A phenylalanine on a helix of glutaredoxin marks the site considered here, with charged residues and methionines around it. Glutaredoxin is the target, and the binder is a helical minibinder of 83 residues.

Target sequence: MSNPIEEEIKKEVADNKILIYGKGTKAMPMCGFTMETIQFFNKYGFPFEVVDVLRNMEKRETLSKMTNWPTLPKVFIGGEFYGDTDILDEMAKKGEIEPLLKKVFGKE

Starting binder sequence: MSAEERQALREAEDRLDRFVKDAIVRAVREEGLSPEEAFEYVIGAAMLIAPQKLRPGATDEEIERIAEEIYEEALRAYRRRHR

Folding the sequences together gives this model.
């Protein structure tokens, strides 16, 4: 049995190479953690999308069940879940972010 | 702040959000703000107050008190602007 909200999320994740579910929009983040995630990706210069789920508790609950991750922000890269900025920061320290983003965007 | 403390703070923020949502509904139903006004002023108050008061590992009682402070500040800010 398919959850319409789950199908919406799957489409968003499939359609966006870098996708952040957060609190507020890219232009007006409403949480320091969402803001720091936006700032993280701004450093790399690849396009990314932010979906504001602050007011949508059902979608937040669905995201948490789908990812087995309890909190926002939630970051997807190339259709795969990468957690939050703490995980991304550790990957960046190891030099893993640029190769990942180039792979996701630089095919061809 | 440690990764563990940052995660606990994210969890506390998510718990506070439930009360903030209730505060927005309350502002509409009890005080007559439009949904847009309620969102603007309650979220604005939350952005002011939560970073100063919410701590990793906050109890439900502490979160409820912070949420009530947010609601009260939202109403004060609204009334100042709409005197």
């Amino acid at each position: 049995m398919s959850n319409p909200i789950e199908e919406e999320i799957k489409k968003e994740v499939a359609d966006n190479k870098i996708l952040i579910y957060g609190k507020g929009t890219k232009a007006m983040p409403m949480c320091g953690f969402t803001m720091e995630t936006i700032q993280f990706f701004n450093k790399y210069g690849f396009p990314f999308e932010v979906v504001d789920v602050l007011r949508n508790m059902e979608k937040r609950e669905t995201l948490s069940k789908m990812t087995n991750w309890p909190t926002l922000p939630k970051v997807f890269i190339g259709g795969e879940f990468y957690g939050d900025t703490d995980i991304l920061d550790e990957m960046a320290k190891k030099g893993e972010i640029e190769p990942l983003l180039k792979k996701v965007f630089g095919k061809e | 702040m440690s990764a563990e403390e940052r995660q606990a703070l994210r969890e506390a923020e998510d718990r506070l959000d439930r009360f903030v949502k209730d505060a927005i509904v309350r502002a509409v139903r009890e005080e007559g703000l439009s949904p847009e006004e309620a969102f603007e002023y309650v979220i604005g108050a939350a952005m002011l107050i939560a970073p100063q008061k919410l701590r990793p590992g906050a109890t439900d009682e502490e979160i409820e008190r912070i949420a009530e402070e947010i609601y009260e500040e939202a109403l004060r800010a609204y009334r100042r602007r709409h005197r």

All structures and outcomes here are computed, and none has been checked by experiment. Each variant changes the baseline, meaning the best binder so far.

At the start, the binder's first helix lays Arg6, Leu9, Arg10 and Glu13 against that phenylalanine, target Phe33. Binder Asp14 and Asp17 pair with target Lys23 and Arg60, while the second helix reaches target Met30 and Arg55.

Could p.Arg6Lys, in the first helix, weaken the interaction with the target?

Prediction: Yes, it likely weakens it. Binder Arg6 rests against target Phe33 and forms salt bridges with Glu36 and Asp86, whereas the lysine variant has no reliable bound position. Lysine keeps the charge, so arginine's reach and broad, flat tip probably matter.

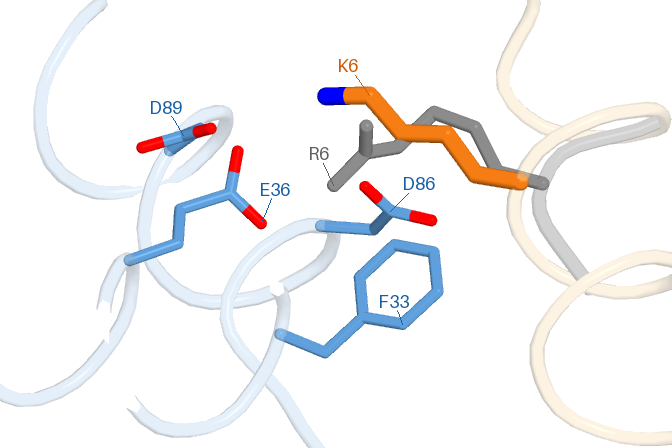
The p.Arg6Lys change near target Phe33, Glu36, Asp86 and Asp89, with the old side chain gray, the new one orange and target residues blue. In every panel, a dashed line is a polar contact in that particular model; the text goes by what most predictions agree on, which may be fewer bonds.

Suppose we need a binder at least as good as the baseline. Does p.Arg18Leu clear that bar?

Prediction: Yes, and it should surpass it. Arg18, on the binder's first helix, only grazes target Met57, while leucine settles against it. A nonpolar side chain plausibly suits methionine better than a charged one. Leu18 joins the baseline.

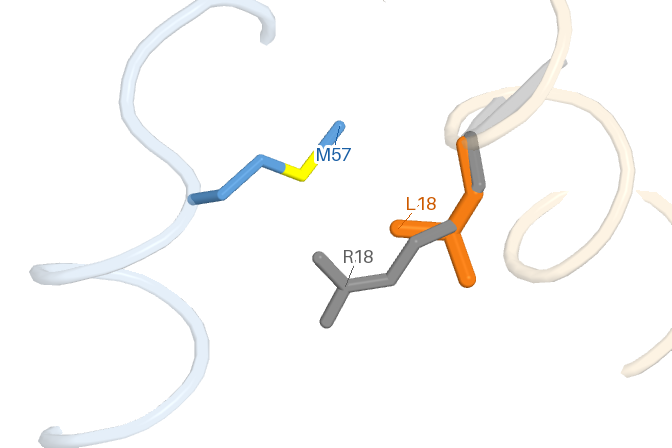
The p.Arg18Leu change beside target Met57.

True or false: compared with the baseline, p.Glu13Asp alters binding very little.

Prediction: True. In this baseline, binder Glu13 leans on target Phe33 but lacks its starting salt bridge to target Lys23. The shorter aspartate gives up the ring and pairs with Lys23, apparently an even trade. Glu13 stays.

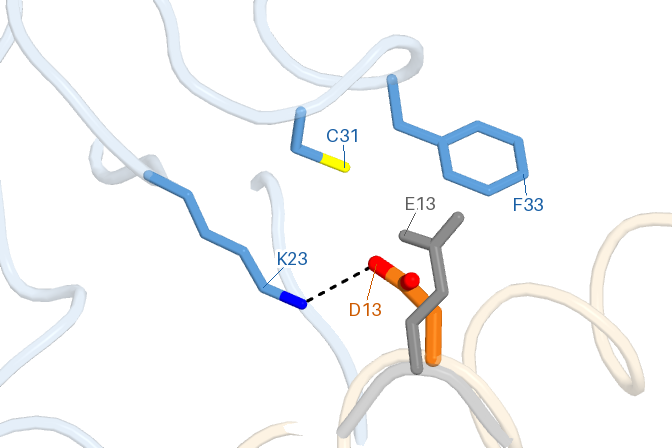
The p.Glu13Asp change with target Lys23, Cys31 and Phe33.

Does p.Arg29Glu make this a better or a worse binder?

Prediction: A far better binder. Neither residue at this first-helix position keeps a steady contact with the target, so the contacts do not explain the gain. The charge reversal might act through overall electrostatics or the binder's own fold. Glu29 is carried forward.

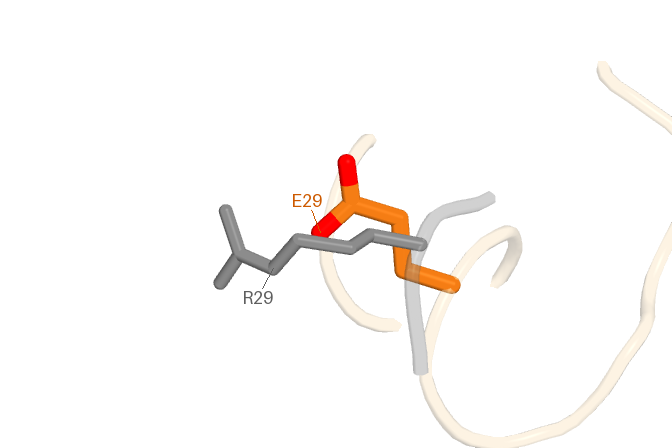
The p.Arg29Glu change, with no target residue near enough to draw.

Does p.Ile43Tyr leave the target bound more firmly than the baseline does?

Prediction: No, much less firmly. Ile43, on the binder's second helix, lightly brushes target Met30 and Leu54. With tyrosine, no convincing complex emerges, perhaps because a large ring fits this spot poorly. Ile43 stays.

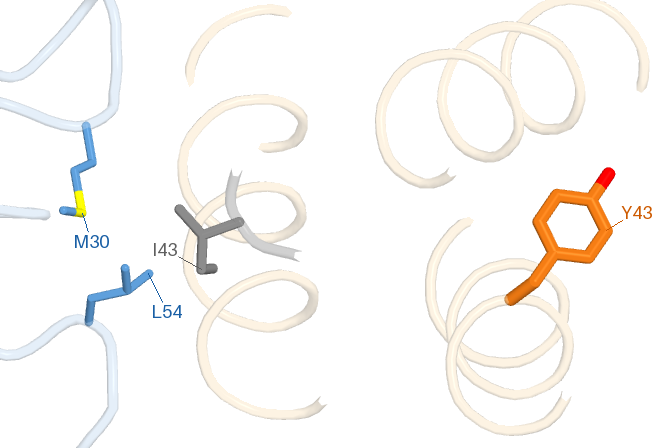
The p.Ile43Tyr change overlaid on the baseline pose, near target Met30 and Leu54.

How does p.Glu13Asp stack up against the baseline now that Glu29 is present?

Prediction: Roughly level. Aspartate again exchanges contact with target Phe33 for a salt bridge to Lys23. Elsewhere, binder Asp17 gains close contact with that lysine, and binder Arg6 loses its contact with Phe33. Gains and losses seem to cancel, and the baseline keeps Glu13.

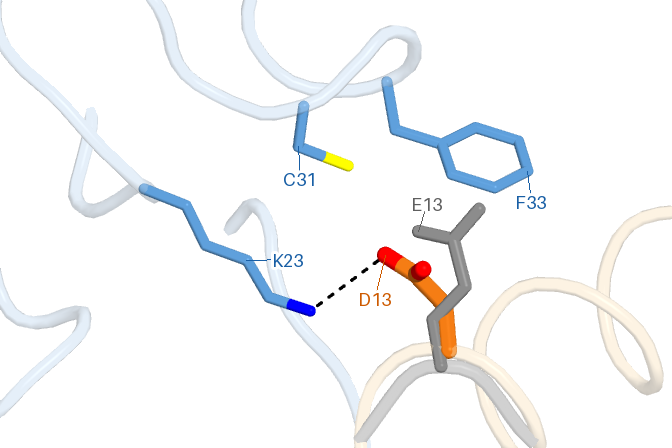
The p.Glu13Asp change among target Lys23, Cys31 and Phe33.

Could p.Arg6Ser/p.Glu13Leu weaken the interaction?

Prediction: Yes, it likely weakens it greatly. Both original binder residues touch target Phe33, and the variant cannot be placed with confidence. Serine is presumably unable to replace arginine's bridges to target Glu36 and Asp86, and leucine removes an acid near target Lys23. Their shares of the loss cannot be separated.

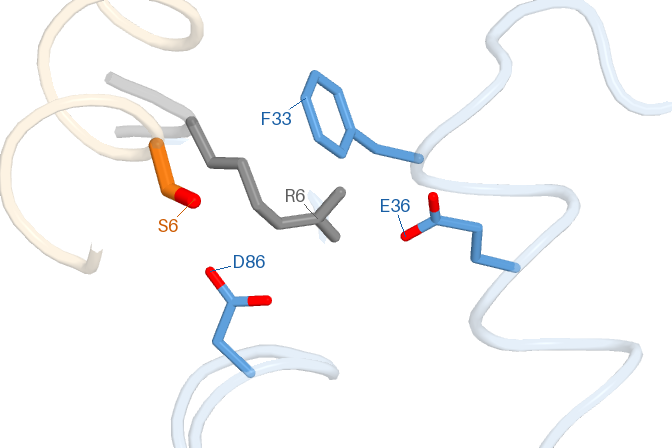
The p.Arg6Ser change overlaid on the baseline pose, with target Phe33, Glu36 and Asp86.

Is the p.Arg6Tyr variant at least as good as the baseline?

Prediction: No, it falls far short. Tyrosine could in principle meet target Phe33 as arginine does, but it offers no positive charge to target Glu36 and Asp86. No dependable pose results, suggesting that a flat side chain alone is not enough.

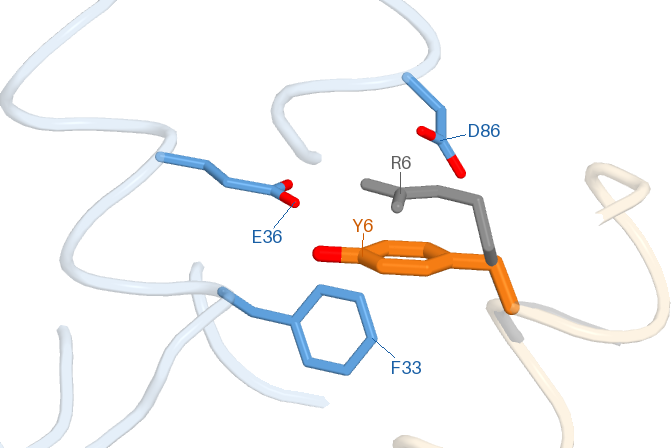
The p.Arg6Tyr change overlaid on the baseline pose, with target Phe33, Glu36 and Asp86.

True or false: p.Glu13Met/p.Leu18Tyr makes little difference to binding.

Prediction: False; binding is expected to deteriorate sharply. Binder Glu13 and Leu18 lie against target Phe33 and Met57 respectively, but the variant's placement is uncertain. Losing the acid may be responsible, or the added bulk beside Met57, or both. Neither change is kept.

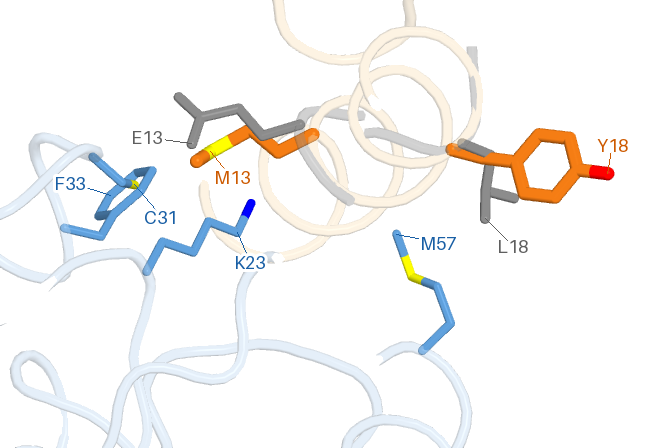
The p.Glu13Met/p.Leu18Tyr changes overlaid on the baseline pose, with target Lys23, Cys31, Phe33 and Met57.

Does p.Arg6Tyr/p.Arg10Tyr yield a better or a worse binder?

Prediction: A far worse binder. Binder Arg10, a helical turn from Arg6, contacts target Phe33 and Thr71 and forms salt bridges with Asp84 and Asp86. The variant loses both positive charges and has no trustworthy pose. Since p.Arg6Tyr is very damaging alone, this says little about position 10.

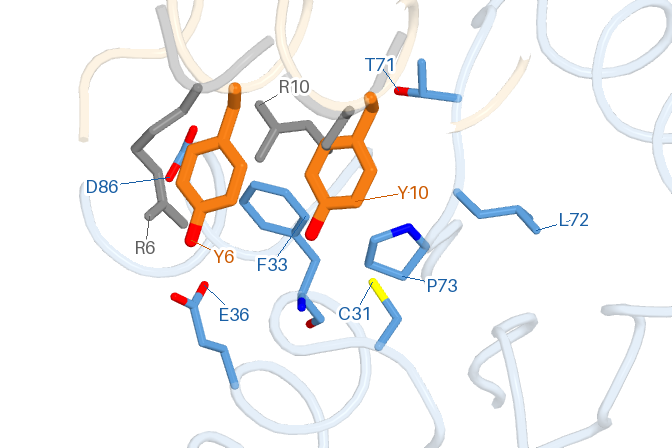
The p.Arg6Tyr/p.Arg10Tyr changes overlaid on the baseline pose, near target Phe33, Glu36, Thr71 and Asp86.

Does p.Arg6Glu/p.Arg10Phe hold the target more firmly than the baseline?

Prediction: No, far less firmly. The arginines that bridge to target Glu36, Asp84 and Asp86 are gone, and no clear binding arrangement remains. Glutamate probably repels this acidic patch, and phenylalanine cannot pair with it, though neither change is tested alone.

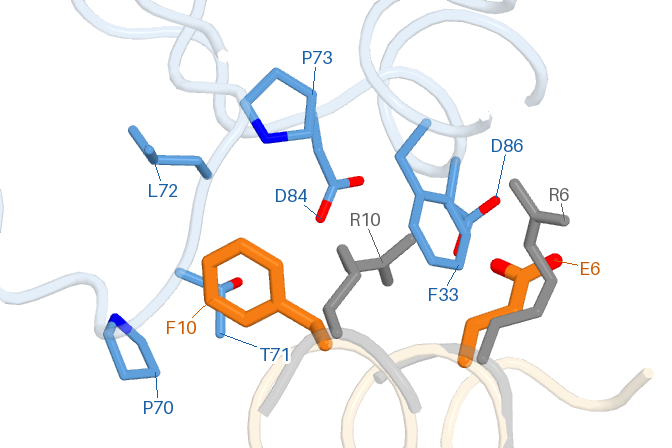
The p.Arg6Glu/p.Arg10Phe changes overlaid on the baseline pose, near target Phe33, Thr71, Asp84 and Asp86.

How does p.Arg10Leu compare with the baseline on binding?

Prediction: Far behind it. Even with binder Arg6 intact, the complex cannot be modelled reliably, so position 10 matters in its own right. Leucine offers nonpolar surface to target Phe33, but the missing bridges to Asp84 and Asp86 likely count for more.

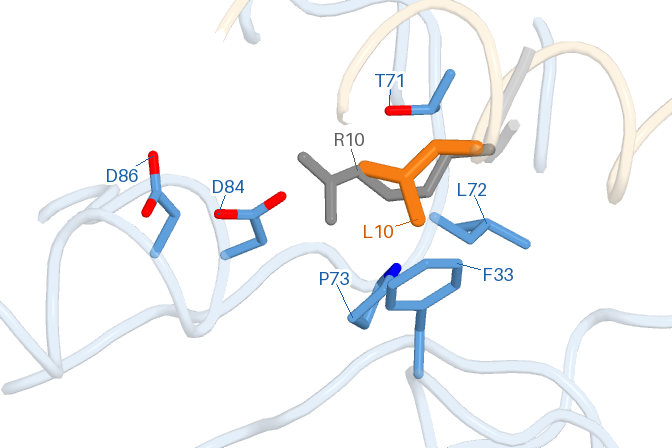
The p.Arg10Leu change near target Phe33, Thr71, Asp84 and Asp86.

Could p.Gln7Asn/p.Asp14Arg, both in the first helix, weaken the interaction?

Prediction: Yes, probably by a wide margin. Binder Gln7 hydrogen-bonds to target Thr71, while binder Asp14 touches that threonine and bridges to target Lys23 and Arg60. The variant finds no credible pose. Arginine would face like charges and asparagine may be too short, so either could contribute.

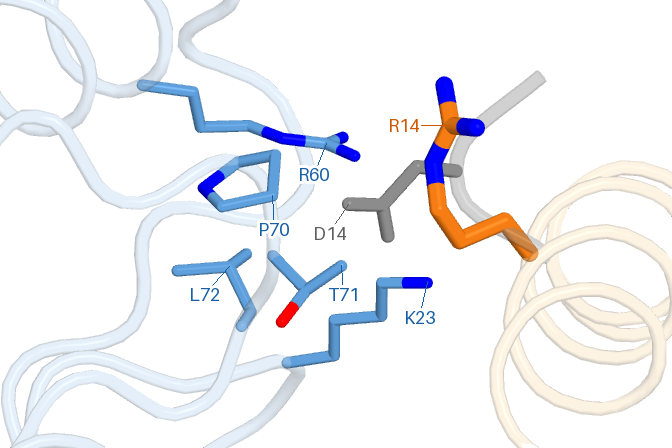
The p.Asp14Arg change near target Lys23, Arg60 and Thr71.

Does p.Glu13Val at least match the baseline?

Prediction: No, it falls far below it. Binder Glu13 lies along target Phe33, and with valine the bound position becomes uncertain. Since aspartate is tolerated, negative charge near target Lys23 may be what counts. Valine's branching may also disfavor the helix.

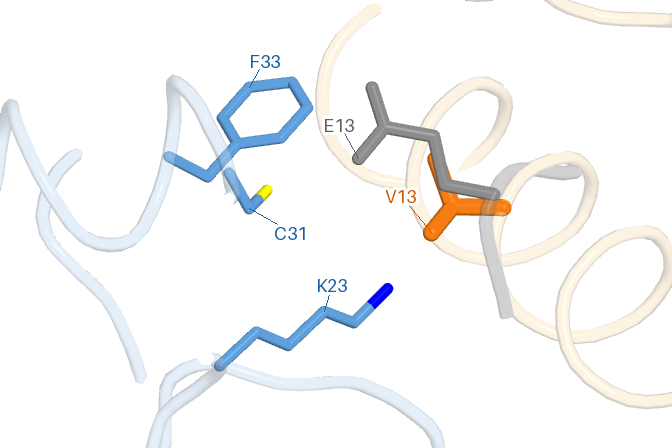
The p.Glu13Val change overlaid on the baseline pose, with target Lys23, Cys31 and Phe33.

True or false: p.Gln7Val leaves binding much as it is.

Prediction: False; binding should deteriorate severely. Valine's side chain cannot make glutamine's hydrogen bond to target Thr71, and the variant lacks a well-defined pose. That polar link may help position the first helix. Gln7 stays.

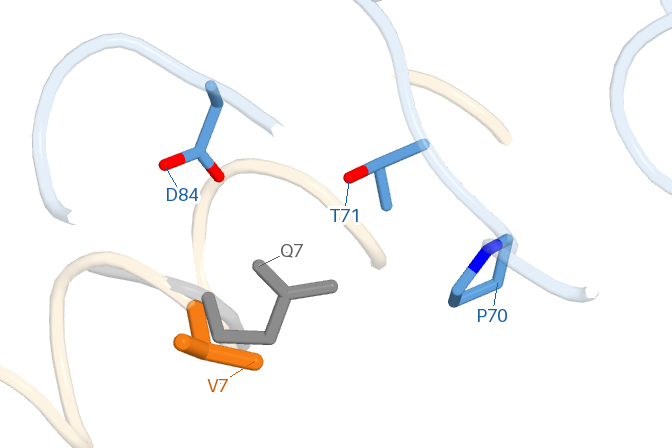
The p.Gln7Val change with target Pro70, Thr71 and Asp84.

Is the binder better or worse with p.Ala46Ser/p.Gln52Glu?

Prediction: Better. These second-helix positions make no lasting target contact before or after, so the contacts leave the gain unexplained, and neither change can take the credit alone. Both enter the baseline.

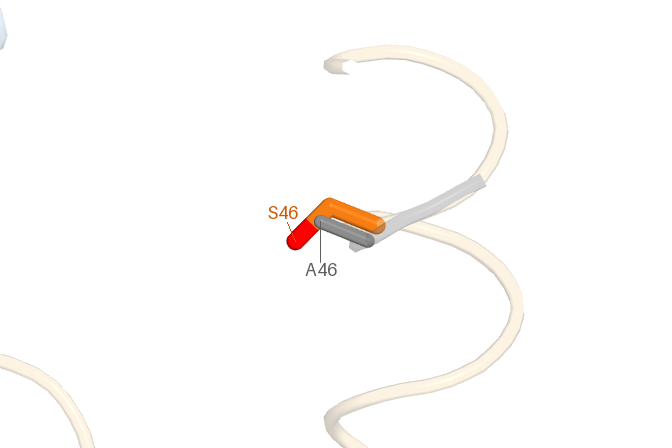
The p.Ala46Ser change, with no target residue near enough to draw.

Does p.Ile43Trp leave the target more firmly bound than the baseline does?

Prediction: No, less firmly. Binder Ile43 now sits against target Met30, whereas tryptophan meets target Leu54 instead. Binder Phe39 also loses Met30, and binder Asp14 loses a hydrogen bond to the backbone of target Leu72. The bulky ring seems to disturb the fit of both helices, and it is not kept.

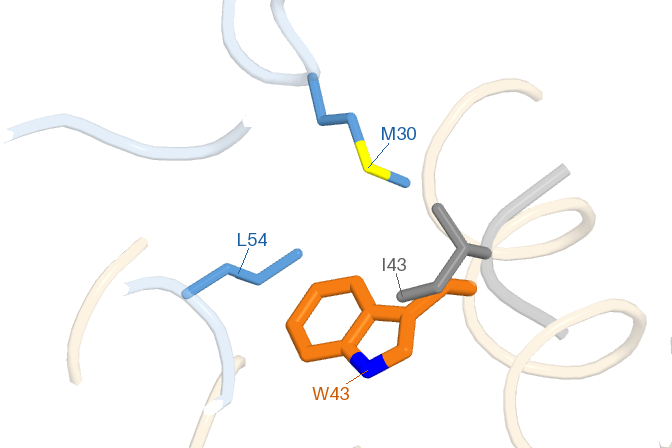
The p.Ile43Trp change with target Met30 and Leu54.

The best design overall carries p.Arg18Leu/p.Arg29Glu/p.Ala46Ser/p.Gln52Glu. It is predicted to bind far better than the starting binder, with a confidently modelled interface.

Final binder sequence: MSAEERQALREAEDRLDLFVKDAIVRAVEEEGLSPEEAFEYVIGASMLIAPEKLRPGATDEEIERIAEEIYEEALRAYRRRHR

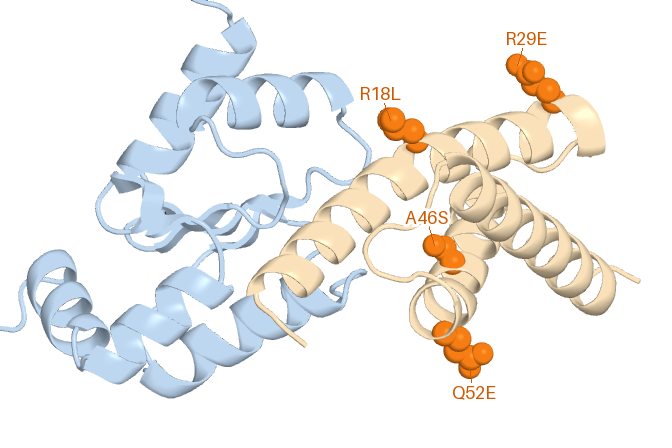
The final complex, with the target pale blue, the binder pale orange and side chains that differ from the start as orange spheres.

For this target, the predictions favor a first helix that complements the site's charges. Binder Arg6 and Arg10 lie against target Phe33 and pair with the acidic patch of Glu36, Asp84 and Asp86, while binder Asp14 and Asp17 answer target Lys23 and Arg60. They also favor glutamine at binder position 7 for target Thr71, either acid at 13, and leucine at 18 for target Met57. On the second helix, nonpolar Phe39, Ile43 and Met47 gather around target Met30. Away from the contacts, binder Glu29 and the Ser46/Glu52 pair help for reasons that remain unclear.

The predictions argue against replacing either arginine, even with lysine at position 6, and against valine at 7, a nonpolar residue at 13 or a large aromatic ring at 43.